Shaping a nanobody against the core-binding domain of XerC

The surface this nanobody covers is mostly helical, with stretches of loop alongside, and it mixes hydrophobic side chains with polar and charged ones. It belongs to the core-binding domain of the tyrosine recombinase XerC from Chlamydia pneumoniae.

Target sequence: MIASIYSFLDYLKMVKSASPHTLRNYCLDLNGLKIFLEERGNLAPSSPLQLATEKRKVSELPFSLFTKEHVRMYIAKLIENGKAKRTIKRCLSSIKSFAHYCV

Starting nanobody: QGQLVESGGGLVQPGGSLRLSCADAGSSSYVLFTAWYRQAPGKERELVARINSYGITNYADFVKGRFTISRDNAKSTLYLQMNSLKPEDTAMYYCARREFVGRGARYYWGQGTRVTVSA

Predicted starting complex, target first:
């Protein structure tokens, strides 16, 4: 899954010409999901997602953890943590865009 | 932002037992897990055991059933029961908490408690 996130971020940069600001937002939103899925799957924490290619580390995060149910649970956790509705909507939009890229 | 205070370290003979405690006197937003780490002289800090907010535990391979992590939520206290202690368990033991901060995570560390296992 992590390699596919980096492929998606590079696709947004090179094919979609996404701005640096847009790329940072996708990276941050997907990093939050990554942390949640790691905890849900009882996996060891791995390095944060990095835009800089030389700082990237690819860890094992099974795609089997990337389910509609687990995404819904992550969104529920953001609500419990008091995140603003705008922030939650942006995070969900980023996750949906990544999911479409993976199909 | 939170203060983590460890206690219960000391000198013990091989085969002995100790119980470490960690008072979590400053919980903040969303906790991912709480854990015990250790660091022996000249070595890197390593995970011993962790327990997440769902109560799921994880142990390092070297623990091999000798240690048990637990949490008393009413007392906001994390425990490590250490049995069948070996000289190689000699280290500084740290309590840690990992939390969501924004769309990332942050570690909070205690000051540590020393465990010495010697004949």
């Amino acid at each position: 899954m992590i390699a596919s996130i980096y492929s998606f971020l590079d696709y947004l940069k090179m094919v979609k010409s996404a701005s640096p600001h847009t790329l940072r937002n996708y990276c941050l939103d997907l990093n939050g999901l990554k942390i949640f899925l790691e905890e849900r799957g009882n996996l060891a924490p791995s390095s944060p997602l990095q835009l800089a290619t030389e700082k990237r580390k690819v860890s094992e995060l099974p795609f089997s953890l990337f389910t509609k149910e687990h995404v819904r649970m992550y969104i529920a956790k953001l609500i419990e943590n008091g995140k603003a509705k705008r922030t939650i909507k942006r995070c969900l939009s980023s996750i949906k865009s990544f999911a479409h890229y993976c199909v | 932002q939170g203060q983590l205070v460890e206690s219960g370290g000391g000198l013990v003979q091989p085969g002995g037992s100790l119980r470490l405690s960690c008072a979590d006197a400053g919980s903040s937003s969303y906790v991912l897990f709480t854990a015990w780490y250790r660091q022996a002289p000249g070595k890197e800090r390593e995970l011993v055991a962790r327990i997440n907010s769902y109560g799921i535990t994880n142990y390092a391979d070297f623990v091999k059933g000798r240690f048990t992590i637990s949490r008393d939520n009413a007392k906001s206290t994390l425990y490590l029961q250490m049995n069948s202690l070996k000289p190689e368990d000699t280290a500084m033991y740290y309590c840690a908490r990992r939390e969501f901060v924004g769309r990332g995570a942050r570690y909070y560390w205690g000051q540590g408690t020393r465990v010495t296992v010697s004949a």

All structures and all shifts in binding described here are computed predictions, with no measurement to confirm them. Each variant is made from the running best, initially the starting nanobody, and compared with it. Residues are numbered sequentially along each chain, not by an antibody scheme, and every change is in the binder's loops, CDR1, CDR2 and CDR3.

Q: What does G104→D do in CDR3?

A: The variant ranks far lower. The glycine only grazes target N31 and I35, and with aspartate the binder cannot be placed reliably. There may be little room here for a charged side chain, or the loop may need glycine's flexibility.

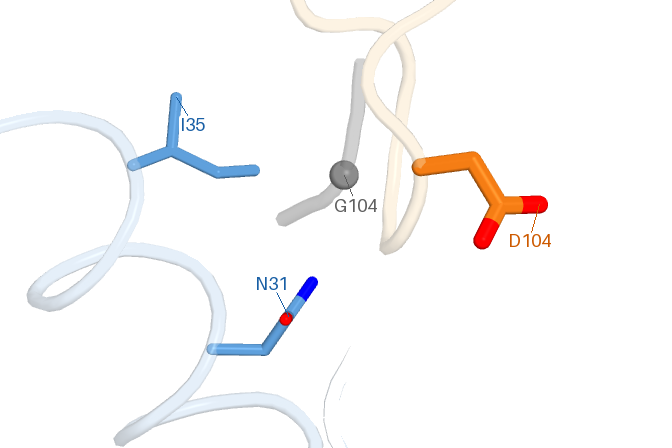
G104→D overlaid on the earlier pose near target N31 and I35, with the old side chain in gray, the new one in orange and target residues in blue. Each close-up shows one of several predicted models, with close polar atoms joined by dashes; some don't hold up in repeat predictions, and the text doesn't count them.

Q: How does F33→M in CDR1 fare?

A: It is predicted to be deleterious. The phenylalanine rests against target P45, a familiar pairing of an aromatic ring with proline. Flexible methionine may be a poor substitute for that flat face, although its own contacts are uncertain.

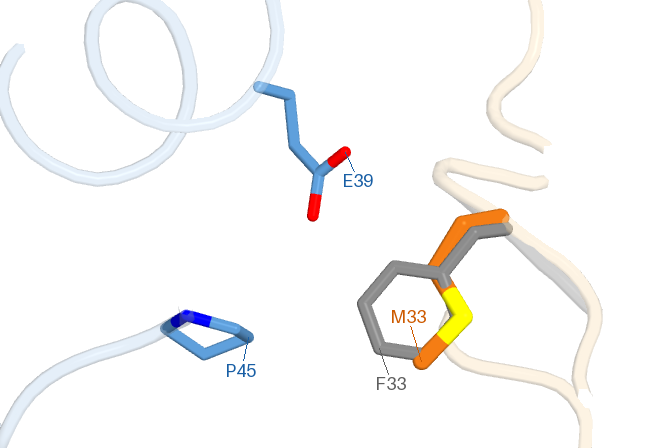
F33→M with target E39 and P45.

Q: What about T57→F in CDR2?

A: This ranks far lower. The threonine sits at the fringe of the interface, just reaching target N42. The variant has no dependable pose, so crowding by the large ring is only a guess.

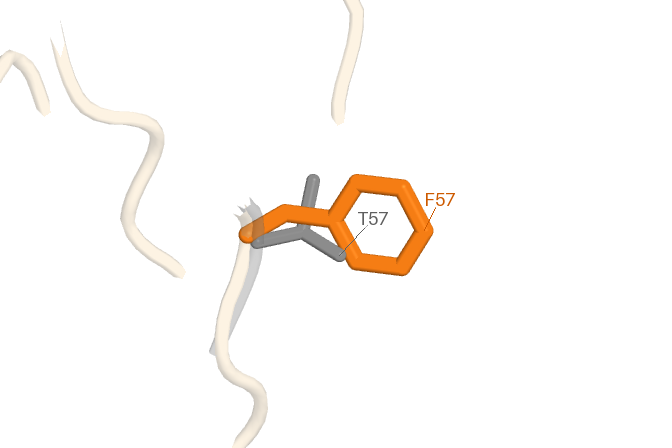
T57→F overlaid on the earlier pose, with no target residue close enough to draw.

Q: And T57→S at the same position?

A: Serine is inferior by the score, and its pose is also uncertain. It keeps threonine's hydroxyl but lacks the methyl group. Since both a larger and a smaller residue lose ground, threonine's branched shape may support the loop; its faint contact with target N42 explains little.

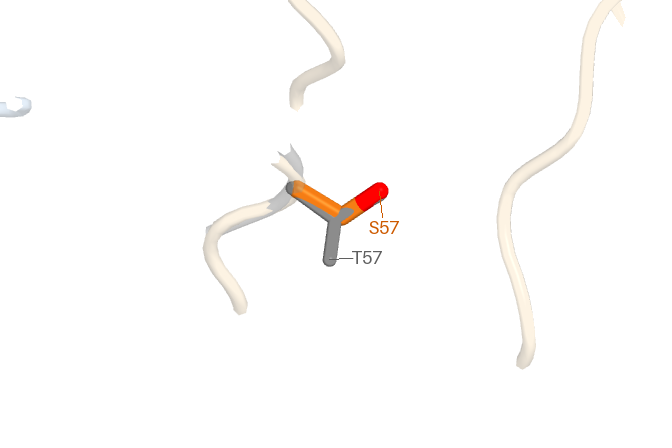
T57→S overlaid on the earlier pose, with no target residue in drawing range.

Q: What follows from Y54→E in CDR2?

A: The design ranks lower. The tyrosine brushes target F36, while the glutamate variant cannot be positioned with confidence. Trading a ring for a negative charge may be unwelcome near that hydrophobic residue.

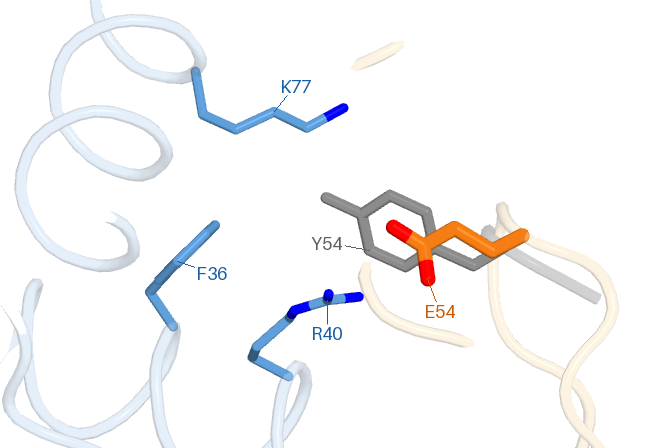
Y54→E on the earlier pose, with target F36, R40 and K77.

Q: How does R98→M in CDR3 compare?

A: It is predicted to be strongly deleterious. The arginine lies against target P45. Methionine keeps a long side chain but yields no trustworthy pose, which suggests that arginine's charged tip matters too.

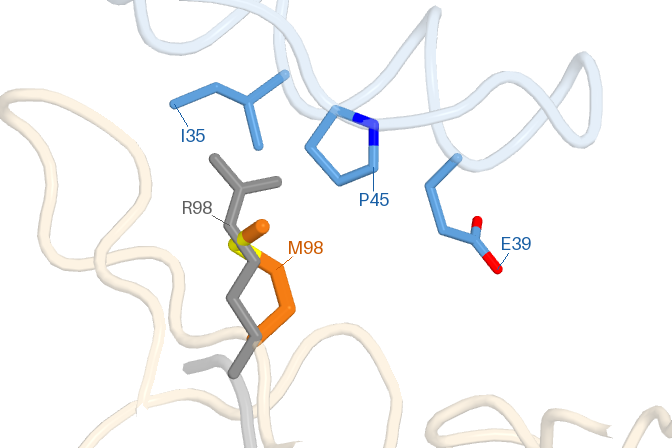
R98→M with target I35, E39 and P45.

Q: What happens with N52→R in CDR2?

A: The variant is far inferior by the score. The small, neutral asparagine makes glancing contact with target E39. Arginine might seem a natural partner for that acid, but no reliable arrangement emerges, perhaps because it is too long for the space.

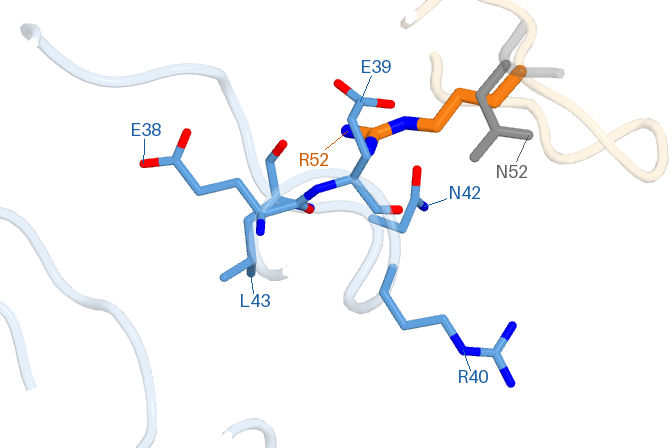
N52→R on the earlier pose, with target E38, E39, R40, N42 and L43.

Q: Where does A105→Y in CDR3 land?

A: It ranks far below the running best. Alanine only just meets target I35, and the tyrosine variant's placement is unresolved. A light contact need not mean spare room, and the ring may simply not fit.

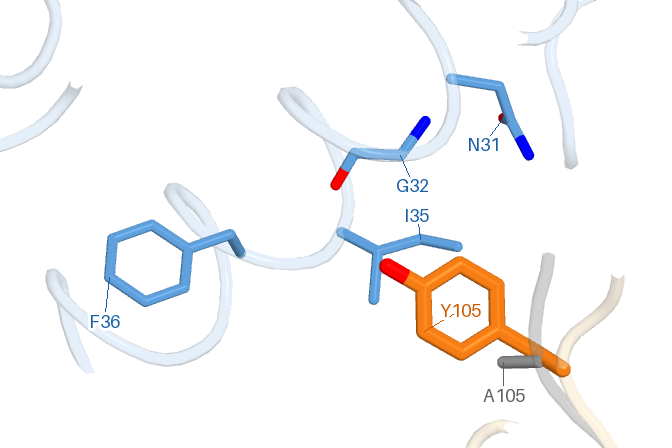
A105→Y on the earlier pose, with target N31, G32, I35 and F36.

Q: What is the effect of G102→T in CDR3?

A: The predicted effect is deleterious. Glycine skims target K83, and there is no firm picture of threonine in its place. A branched residue could restrict a backbone turn that glycine makes easily.

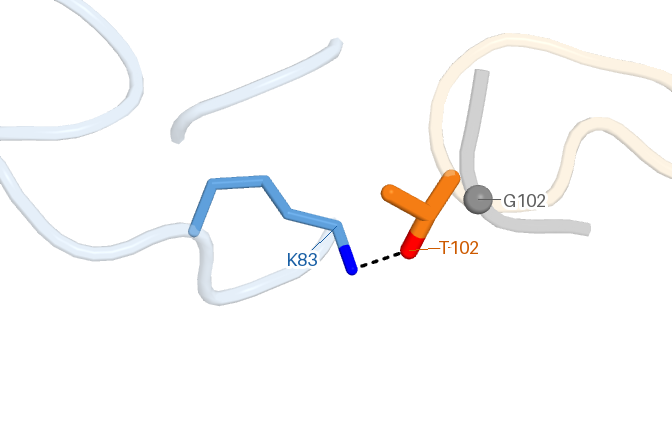
G102→T with target K83.

Q: How does R103→K in CDR3 turn out?

A: Lysine ranks lower. The arginine lies against target L28 and D29 and forms a salt bridge with the latter, while its backbone hydrogen bonds to target N31 and G32. It also sits near the like charge of target R90. The lysine pose is uncertain, but positive charge alone seems insufficient to replace arginine's reach and flat tip.

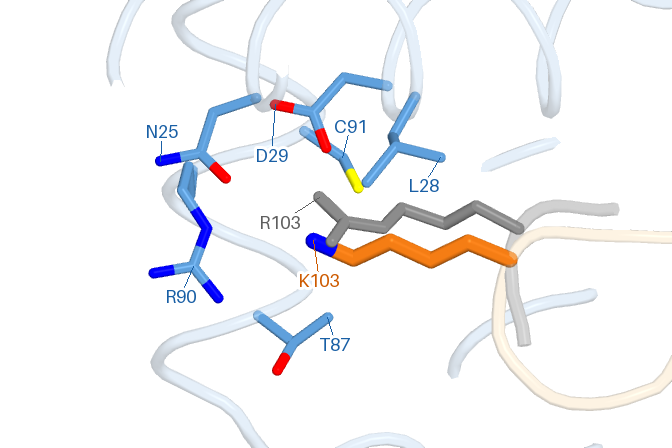
R103→K on the earlier pose, with target residues including L28, D29 and R90.

Q: What does R50→N do in CDR2?

A: It is far inferior by the score. The arginine hydrogen bonds to the backbone of target L43, in a loop. Asparagine is probably too short to span that gap, though there is no reliable pose to check.

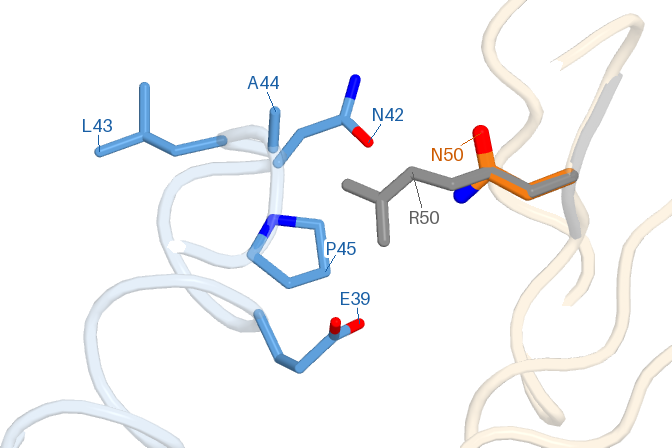
R50→N on the earlier pose, with target E39, N42, L43, A44 and P45.

Q: Back in CDR3, what about R103→Y?

A: The change is predicted to be neutral, so the starting design remains the running best. Tyrosine keeps the contact with target L28 and the backbone hydrogen bond to target N31. It gives up the salt bridge to target D29, but hydrogen bonds to target R90, where arginine faces a like charge. The loss and gain plausibly cancel.

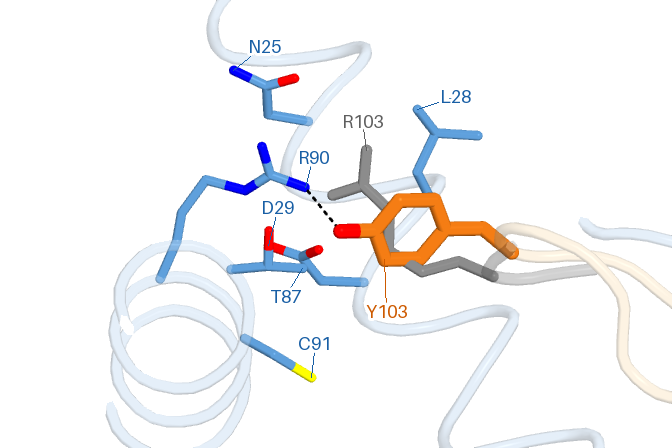
R103→Y with target residues including L28, D29 and R90.

Q: How does Y30→W in CDR1 fare?

A: It ranks far higher and becomes the running best. Tyrosine leans on target K77 and N81. Tryptophan keeps both and also reaches target F36, Y74 and L78. Its larger double ring appears to cover a hydrophobic patch that tyrosine leaves open.

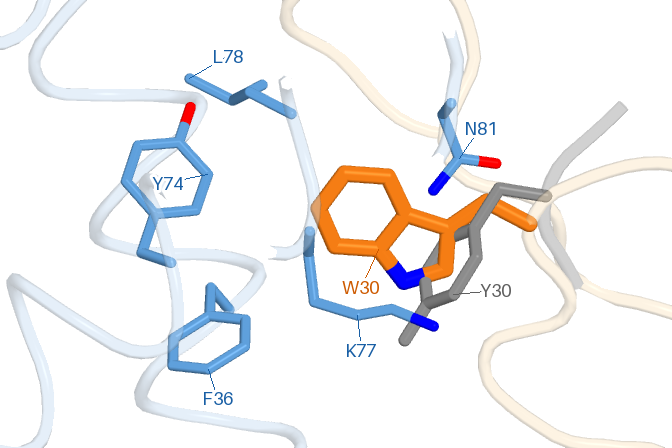
Y30→W with target F36, Y74, K77, L78 and N81.

Q: With W30 in the binder, what does R103→F do?

A: This change is predicted to be beneficial and is carried forward. Phenylalanine loses the salt bridge to target D29 but retains the contact with target L28 and the backbone hydrogen bond to target N31. It also settles against target G32, L78 and T87, with a hydrogen bond between its backbone and that of G32.

Added nonpolar contact and relief from the charge of target R90 probably outweigh the lost bridge. Tyrosine's hydroxyl may hold its ring in a less snug position, but that variant lacks W30, so the comparison is imperfect.

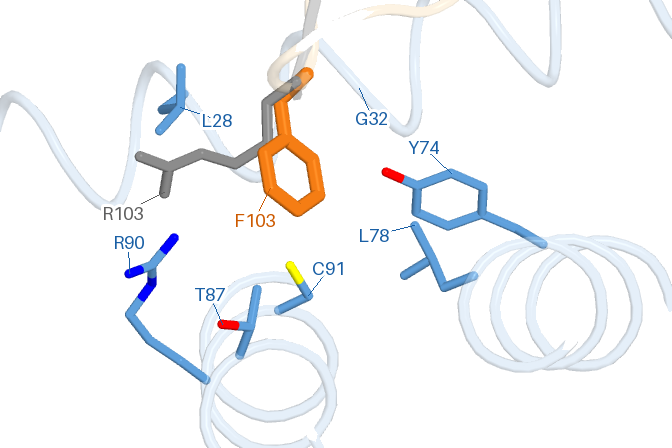
R103→F with target residues including L28, G32, L78, T87 and R90.

Q: What comes of Y54→M in CDR2?

A: The variant ranks about level, and tyrosine stays. In the running best the ring lies against target R40, whereas methionine only brushes target E39 and R40. That packing seems to contribute little, and glutamate's earlier cost may owe more to its charge than to the missing ring.

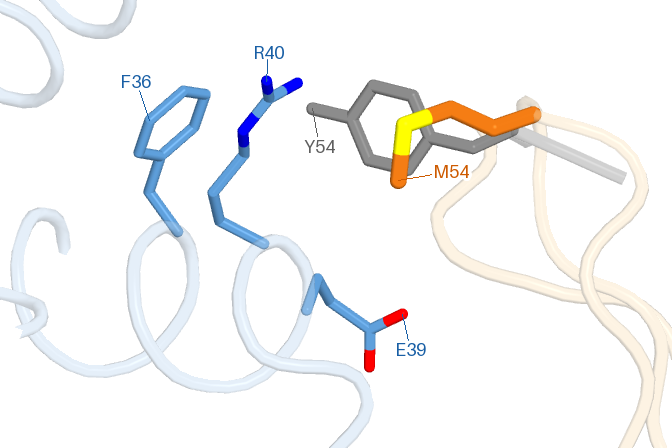
Y54→M with target F36, E39 and R40.

Q: How does I56→G in CDR2 compare?

A: Glycine is superior by the score and joins the running best. Isoleucine's contact with target N42 mostly disappears, but its neighbours gain: binder R50 meets target A44, binder N52 hydrogen bonds to target N42, and binder Y54 rests on target E39. Removing a side chain that branches close to the backbone may let the loop settle more comfortably.

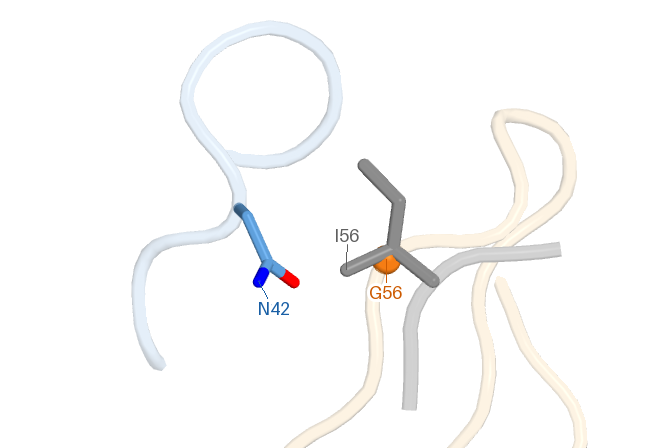
I56→G with target N42.

Q: From there, what does G56→L do?

A: It is predicted to be neutral, and glycine is kept. Leucine restores direct packing with target N42, while binder R50 loses target A44 and binder N52 loses its hydrogen bond to target N42. This looks like an even trade, and it suggests that isoleucine's drawback is its shape more than its size.

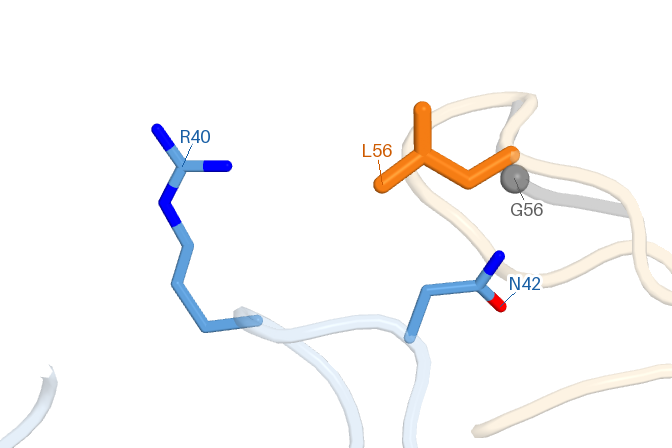
G56→L with target R40 and N42.

Q: What about S29→D in CDR1?

A: The variant ranks lower, so serine stays. Both residues make only marginal contact with target N81, which does not explain the drop. Elsewhere, binder F103 loses contact with target C91, so the change may subtly alter how the nanobody sits.

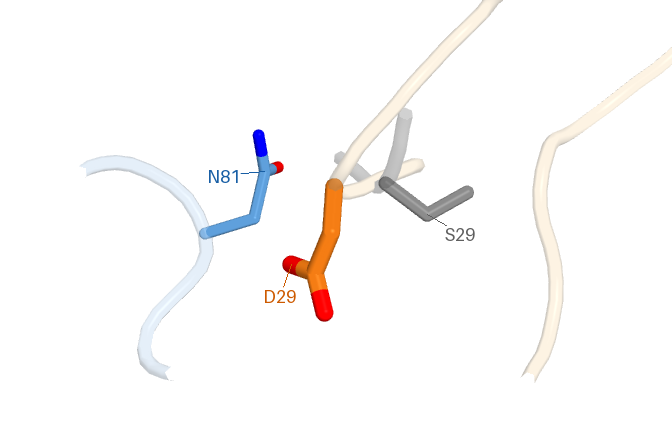
Binder S29→D with target N81.

Q: How does G56→Q in CDR2 turn out?

A: It ranks about the same, leaving the running best unchanged. Glutamine lies against target N42, and binder R50 exchanges its contact with target A44 for a hydrogen bond to the backbone of target N42. Like leucine, glutamine is unbranched next to the backbone, which may be why it is tolerated.

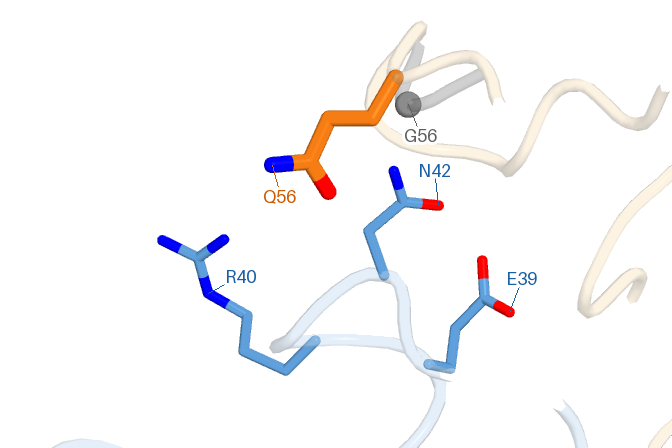
G56→Q with target E39, R40 and N42.

The best design overall carries Y30→W, R103→F and I56→G. It ranks far higher than the start, and its interface is predicted with confidence.

Final sequence: QGQLVESGGGLVQPGGSLRLSCADAGSSSWVLFTAWYRQAPGKERELVARINSYGGTNYADFVKGRFTISRDNAKSTLYLQMNSLKPEDTAMYYCARREFVGFGARYYWGQGTRVTVSA

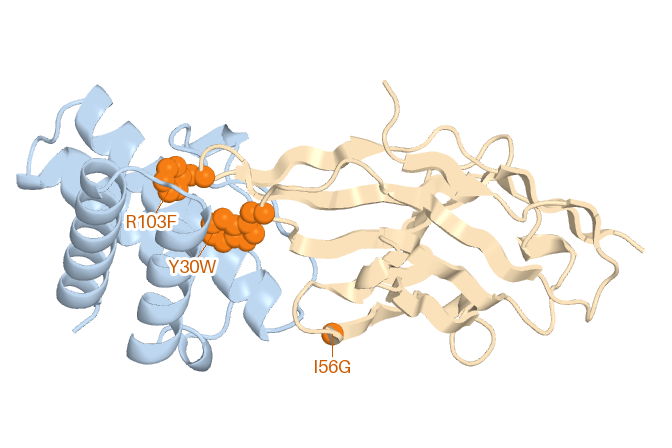
The final complex, with the target in pale blue, the binder in pale orange and the side chains that differ from the start as orange spheres.

On this target's helices, the predictions favor large, hydrophobic aromatic residues at binder positions 30 and 103. In the final model, W30 covers target Y74, K77, L78 and N81, while F103 fits against target L28, G32, L78, T87 and C91. Binder L32 and F100 add packing around target I35, although no variant tests them.

Around target E39 and the loop that follows it, the predictions favor a more polar set of partners. Binder R98 forms a salt bridge with target E39 and joins binder F33 against target P45. Binder N52 hydrogen bonds to target N42 and the backbone of target E39, the backbone of binder T57 bonds to target N42, and the long binder R50 reaches target A44. Binder position 54 accepts tyrosine or methionine, and position 56 does about equally well with glycine, leucine or glutamine.

In the binder, the predictions argue against isoleucine at 56, lysine at 103, the acidic replacements tried at 29, 54 and 104, and the bulkier ones tried at 52, 102 and 105. They also favor leaving F33, R50, T57 and R98 in place, since every replacement tried at those positions ranks lower.